Scientist: The target is a GST C-terminal domain-containing protein from Cyanophyceae: MRNTHGCEPSNWQIIDSYLYAPAILTIVIQRFIVPSQGGKTDEDKVKNAVAPAKTAVEAIEALAVASPYLLGSQVTLADFFLIPIFIYLLQAPEFEEIVAQTPKLRAWWDKANQLASVKKVCA

The starting minibinder is: SLNEAELRFVIALAQTALAKRSLRKGKVDKKDAEEILKILKKKLSPSDYKIVEKKLRKFYEAMVEDIQ

Folding the sequences together gives this model.
Amino acid sequence: MRNTHGCEPSNWQIIDSYLYAPAILTIVIQRFIVPSQGGKTDEDKVKNAVAPAKTAVEAIEALAVASPYLLGSQVTLADFFLIPIFIYLLQAPEFEEIVAQTPKLRAWWDKANQLASVKKVCA
Amino acid sequence: SLNEAELRFVIALAQTALAKRSLRKGKVDKKDAEEILKILKKKLSPSDYKIVEKKLRKFYEAMVEDIQ
Repeated sequence: MRNTHGCEPSNWQIIDSYLYAPAILTIVIQRFIVPSQGGKTDEDKVKNAVAPAKTAVEAIEALAVASPYLLGSQVTLADFFLIPIFIYLLQAPEFEEIVAQTPKLRAWWDKANQLASVKKVCA
Repeated sequence: SLNEAELRFVIALAQTALAKRSLRKGKVDKKDAEEILKILKKKLSPSDYKIVEKKLRKFYEAMVEDIQ
């Protein structure tokens, strides 16, 4: 990746700029970390994070190749950036709504989670 | 020390940090994994650190194996 932000957006730039905050910093924290510390999930924060998370995954979907990996036939660093985010996000009930319109990302995940290396780090 | 949910969250953060640094460089560099581990060693108990270290090193190995 060159260092020019004015070119075409890439999947990892969308992940970093738009997906990470609503998915990880809001939904995952509220659904898993807050209750693990004895707190109550802030349902309004989670509800308000769904739309921006959904928008971000749909933008990733538009750029995704998913044949079978995110950017093409070979695994790249973009796959390794998205994999840990998906591992956590899929455990939240909001995941199904967020990826409702992203069939390429669902197909991508079906293949990516079967990588021997992913199984070693996820299980 | 961290509970299970917090520990899994820290592991995911470390993995995404390594992936992001690798994307910015355009290559997987062991030095980046070591720098992340150095930061985590200062912040985590020894037992939590060992768990996170193991998971991050396996993630690094997976990146090297699968991308090359």

Colleague: Every structure and outcome here reflects how a predictive model sees the interface, and none is measured.

Scientist: What does I39S do, in the binder's second helix?

Colleague: The prediction is essentially unchanged, so the starting design remains our reference, the best so far. Neither Ile39 nor the serine keeps a steady contact with the target.

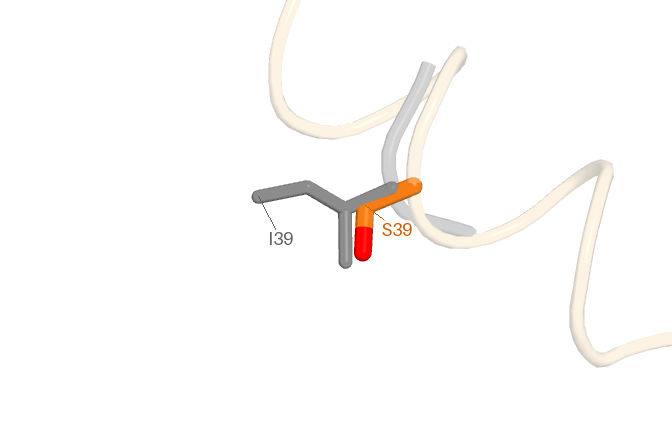
I39S, with the old side chain gray and the new one orange; target residues, blue in close-ups, are too distant to appear. Dashes in these pictures mark polar contacts in a single prediction; the text counts only contacts that most of the models share.

Scientist: And E6D, in the first helix?

Colleague: A predicted loss. Glu6 rests against the target's Gln37 and hydrogen-bonds to it. Aspartate keeps the charge but may be too short to reach, though the variant cannot be placed reliably.

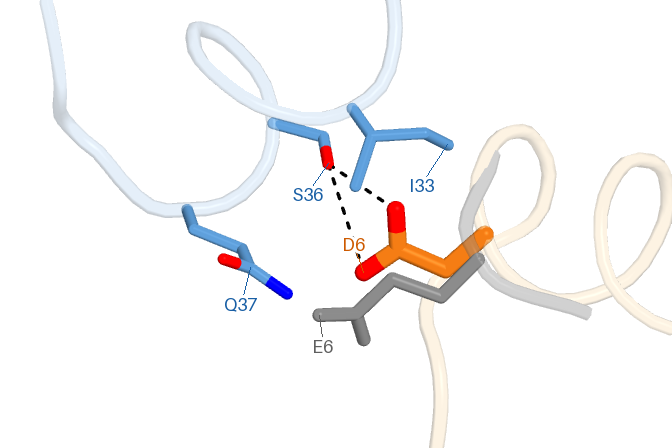
E6D near the target's Ile33, Ser36 and Gln37.

Scientist: What about A19L, further along that helix?

Colleague: It is far less likely to bind, by the model. Ala19 sits against the target's Phe81, perhaps with no room for leucine. The new contacts are uncertain.

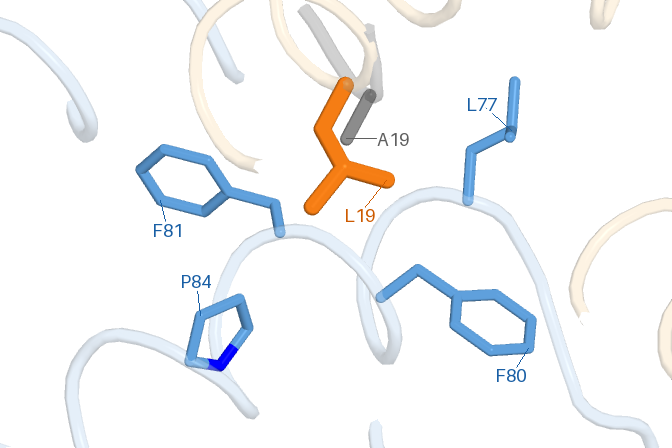
A19L with the target's Leu77, Phe80, Phe81 and Pro84.

Scientist: How does F9W fare, also in the first helix?

Colleague: It brings a predicted loss. Phe9 nestles among the target's Ile24, Val28, Ile29, Ile33 and Tyr88. Tryptophan yields no dependable arrangement; its double ring may be too bulky for this hydrophobic patch.

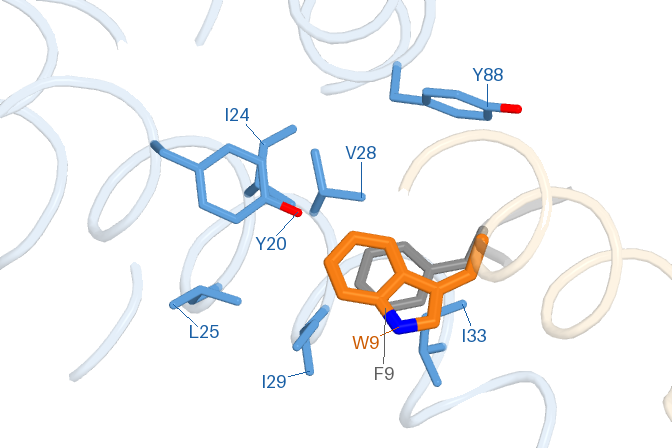
F9W among the target's Ile24, Val28, Ile29, Ile33 and Tyr88.

Scientist: And F9Y?

Colleague: A predicted gain, and it becomes the reference. Tyr9 keeps the target's Ile24, Ile29 and Ile33 but gives up Val28 and Tyr88. A single ring seems to fit, although the contacts don't explain why the hydroxyl helps.

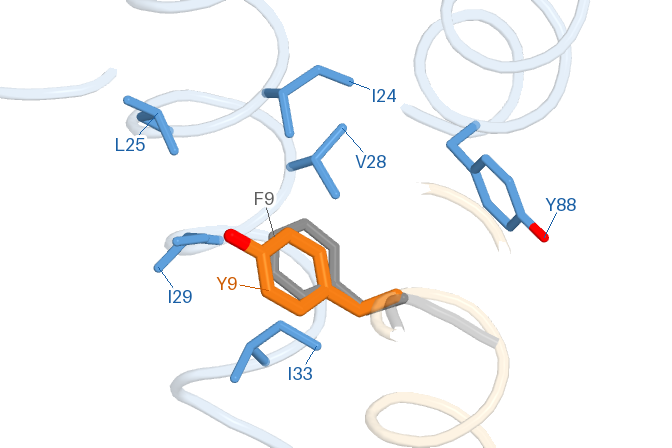
F9Y among the target's Ile24, Val28, Ile29, Ile33 and Tyr88.

Scientist: Next door, what does R8M do?

Colleague: The predicted loss is large. Arg8 lies against the target's Tyr88, hydrogen-bonding to it through the binder's backbone, and also bonds to the target's Gln91. Methionine retains only the packing with Tyr88, which suggests the polar contacts matter here.

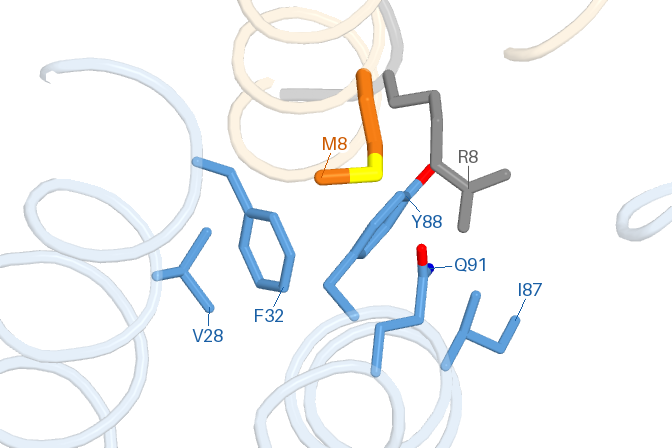
R8M beside the target's Tyr88 and Gln91.

Scientist: Suppose one step combines K20F and L23A in the first helix with I67V in the third.

Colleague: By the model, binding becomes far less likely. Lys20 forms a salt bridge with the target's Asp16, Leu23 meets its Trp12, Leu77 and Phe81, and Ile67 covers its Val75, Thr76, Leu77 and Phe80. The edits remove a charge and shrink two hydrophobic side chains, but the resulting placement is unreliable and no single edit can be blamed.

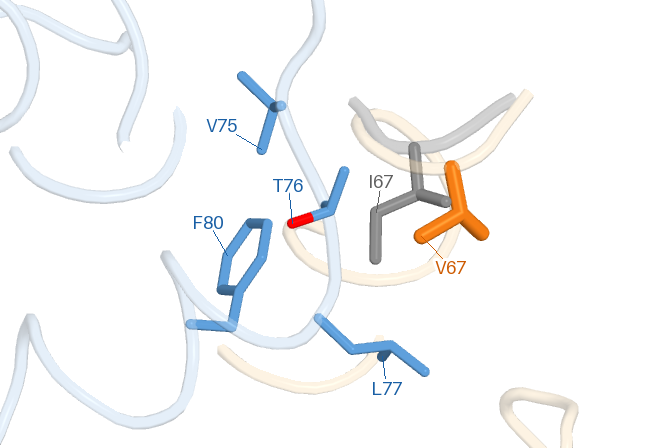
I67V, laid onto the earlier design's pose, with the target's Val75, Thr76, Leu77 and Phe80.

Scientist: What about A5G, Y9F and T16S, all in the first helix?

Colleague: A large predicted loss, with no trustworthy arrangement. Ala5 grazes the target's Phe32, Ile33 and Ser36, while Thr16 meets its Tyr20, Phe81 and Pro84. Glycine may loosen the helix, serine lacks threonine's methyl, and Y9F undoes an earlier gain. Their shares can't be separated.

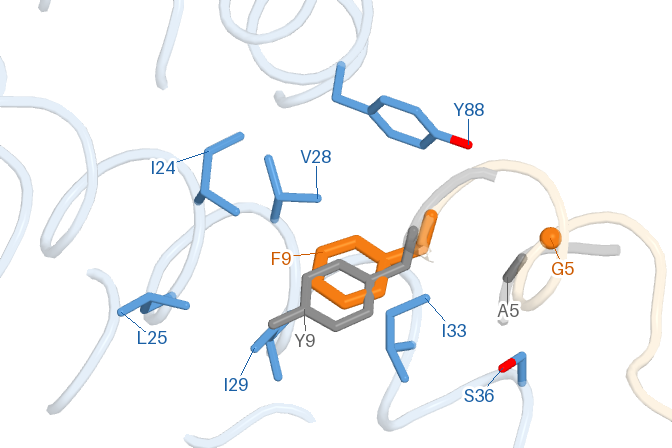
Y9F and A5G near the target's Ile24, Ile29, Ile33, Ser36 and Tyr88.

Scientist: And A12L, in the middle of that helix?

Colleague: A large predicted gain makes this the reference. Ala12 reaches only the target's Tyr88, whereas leucine also reaches Ile24, Pro84 and Ile85, apparently filling a hydrophobic hollow. Elsewhere, the binder's Thr16 gains a hydrogen bond to the target's Tyr20, and the binder's Lys58 eases away from the target's Lys120.

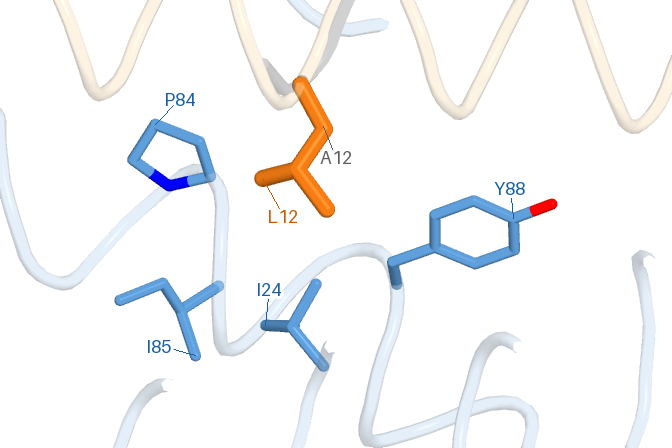
A12L with the target's Ile24, Pro84, Ile85 and Tyr88.

Scientist: How do T16V and L23F fare alongside F59L in the third helix?

Colleague: That design is much less likely to bind, by the model. Valine has no hydroxyl for the target's Tyr20 and also loses Ile85. Phe23 loses the target's Phe81. Phe59 touches the target's Phe80, Pro84 and Val121, but leucine keeps only Val121. Other contacts shift too, so any of the edits could contribute.

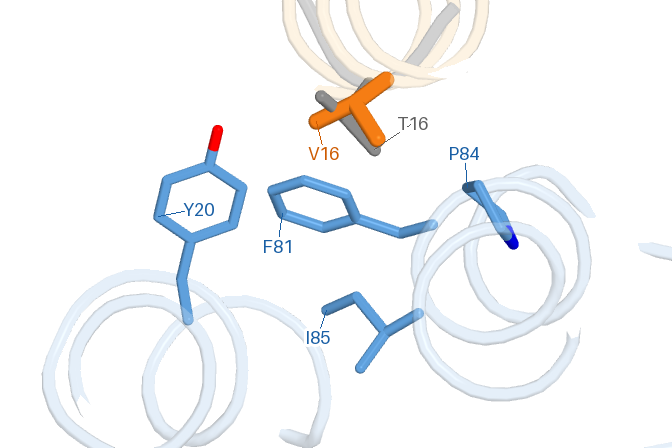
T16V with the target's Tyr20, Phe81, Pro84 and Ile85.

Scientist: What does F59I do alone?

Colleague: It causes a large predicted loss and leaves the binder's position uncertain. A shorter, branched side chain probably cannot span the target's Phe80, Pro84 and Val121 as the ring does.

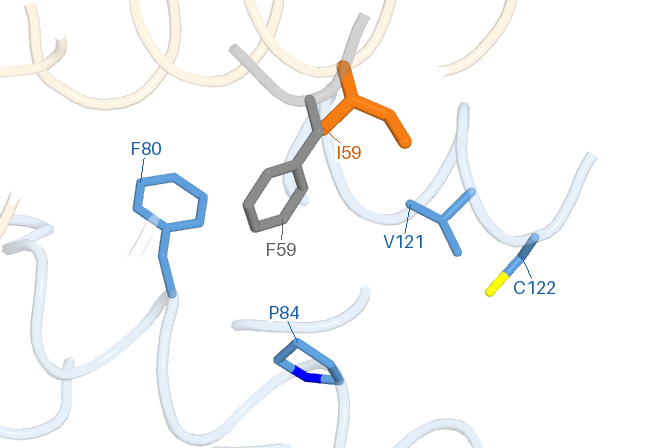
F59I near the target's Phe80, Pro84 and Val121.

Scientist: And M63S, a turn further on?

Colleague: Predicted binding falls sharply. Both side chains touch the target's Phe80, but the binder's Ala62 loses that ring and its Thr16 loses the target's Ile85. Small, polar serine presumably covers an aromatic surface less well than methionine.

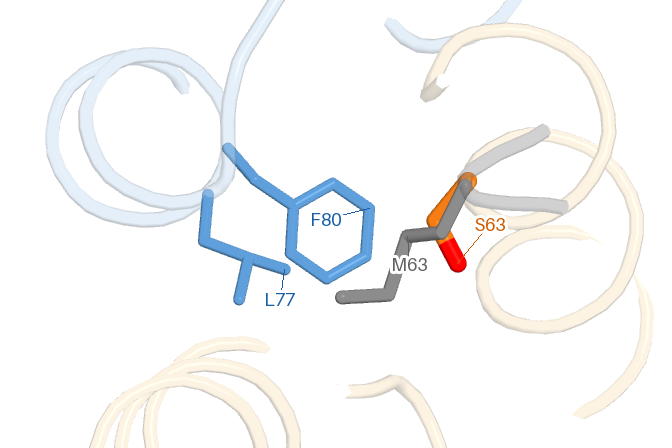
M63S beside the target's Leu77 and Phe80.

Scientist: Take N3S in the opening loop, Q15L in the first helix and K58I in the third.

Colleague: The prediction stays about level, and the reference stands. Asn3 hydrogen-bonds to the target's Ser36, which serine only brushes. Leu15 keeps the target's Pro84 and adds Val121, while Ile58 meets its Ser117 and Lys120. Among other shifts, Thr16 loses its bond to the target's Tyr20. The gains and losses may cancel.

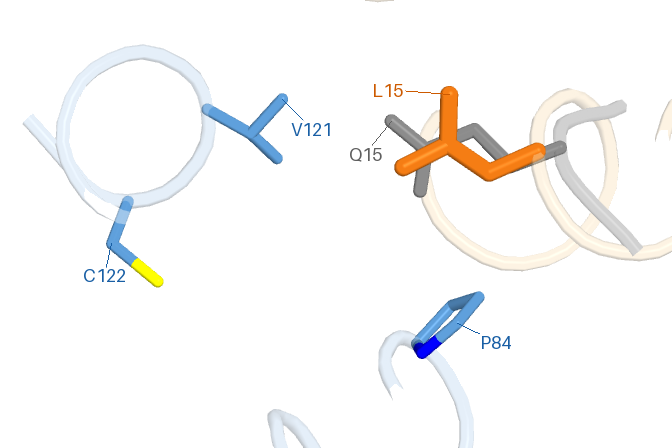
Q15L near the target's Pro84, Val121 and Cys122.

Scientist: What if K58I comes with L23I and, at the binder's tail, Q68N?

Colleague: This is more likely to bind, by the model, and becomes the reference. Ile58 settles against the target's Lys120 and Val121, which lysine only skims. Ile23 keeps leucine's partners, Asn68 loses a faint contact with the target's Gln74, and the binder's Ile67 picks up the target's Val75. Closer hydrophobic packing may explain it, but no edit is isolated.

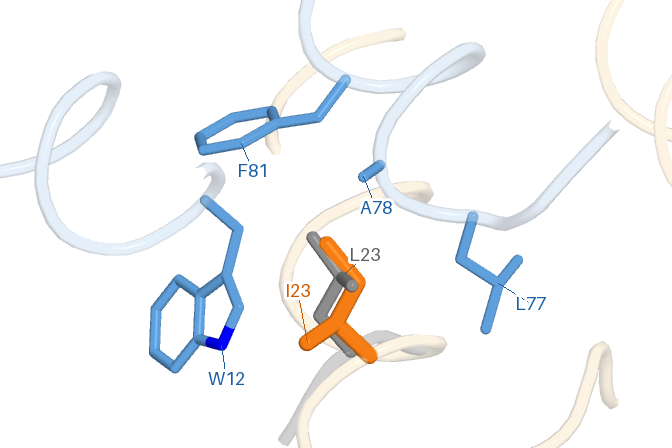
L23I with the target's Trp12, Leu77 and Phe81.

Scientist: How about E6S and F59I, with K27L in the loop after the first helix?

Colleague: A large predicted loss, and the new contacts are unclear. Glu6 bonds to the target's Gln37, while Lys27 hardly reaches its Leu77. F59I is very costly alone and could suffice, so this step says little about the other edits.

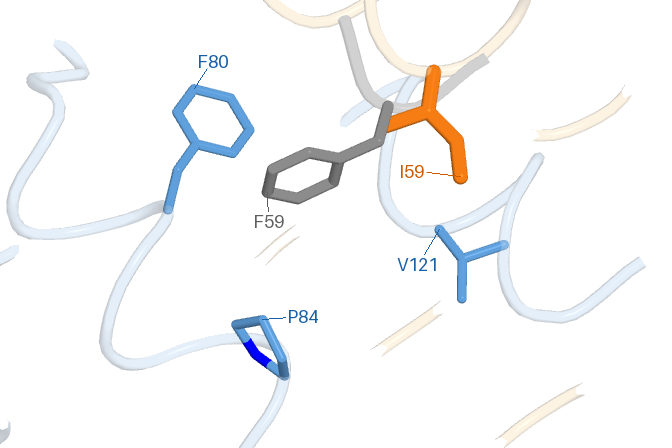
F59I with the target's Phe80, Pro84 and Val121.

Scientist: And L12A?

Colleague: The model finds binding far less likely. Alanine gives up the target's Ile24, Pro84 and Ile85 and merely brushes Tyr88, supporting the idea that leucine fills a hollow there.

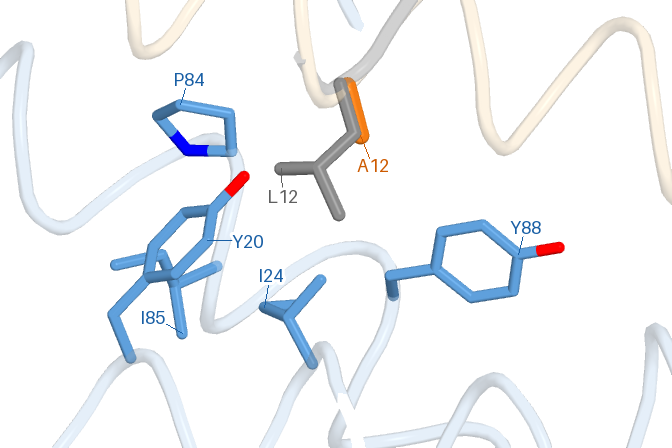
L12A among the target's Ile24, Pro84, Ile85 and Tyr88.

Scientist: Which design is best overall?

Colleague: The one carrying F9Y, A12L, L23I, K58I and Q68N, a large predicted gain over the start with a confidently modelled interface: SLNEAELRYVILLAQTALAKRSIRKGKVDKKDAEEILKILKKKLSPSDYKIVEKKLRIFYEAMVEDIN

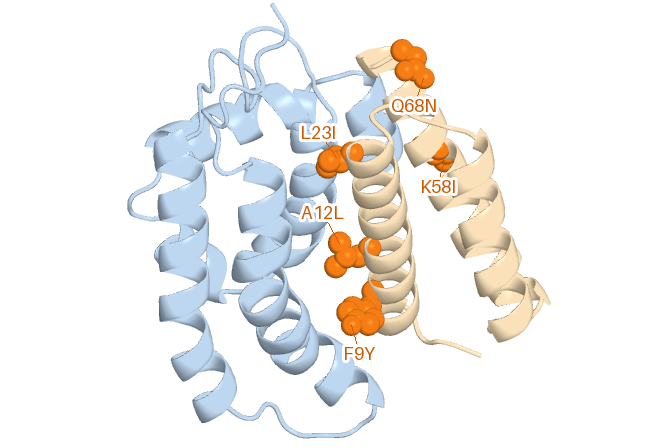
The final complex, with the target pale blue, the binder pale orange and side chains that differ from the start as orange spheres.

Scientist: So what does this target want from a binder?

Colleague: The predictions favor two helices covering its hydrophobic face with closely fitted side chains. On the binder's first helix, that means leucine at 12, tyrosine at 9 and a small alanine at 19. On the third, it means phenylalanine at 59 and methionine at 63, both against the target's Phe80. Isoleucines at 23 and 58 are favored only as part of a combination.

They also favor keeping the binder's polar Glu6 and Arg8 and, less certainly, Thr16's hydroxyl and Lys20's salt bridge. They argue against tryptophan at 9, leucine at 19 and shrinking 12, 59 or 63. Added bulk appears to help only where the target leaves room.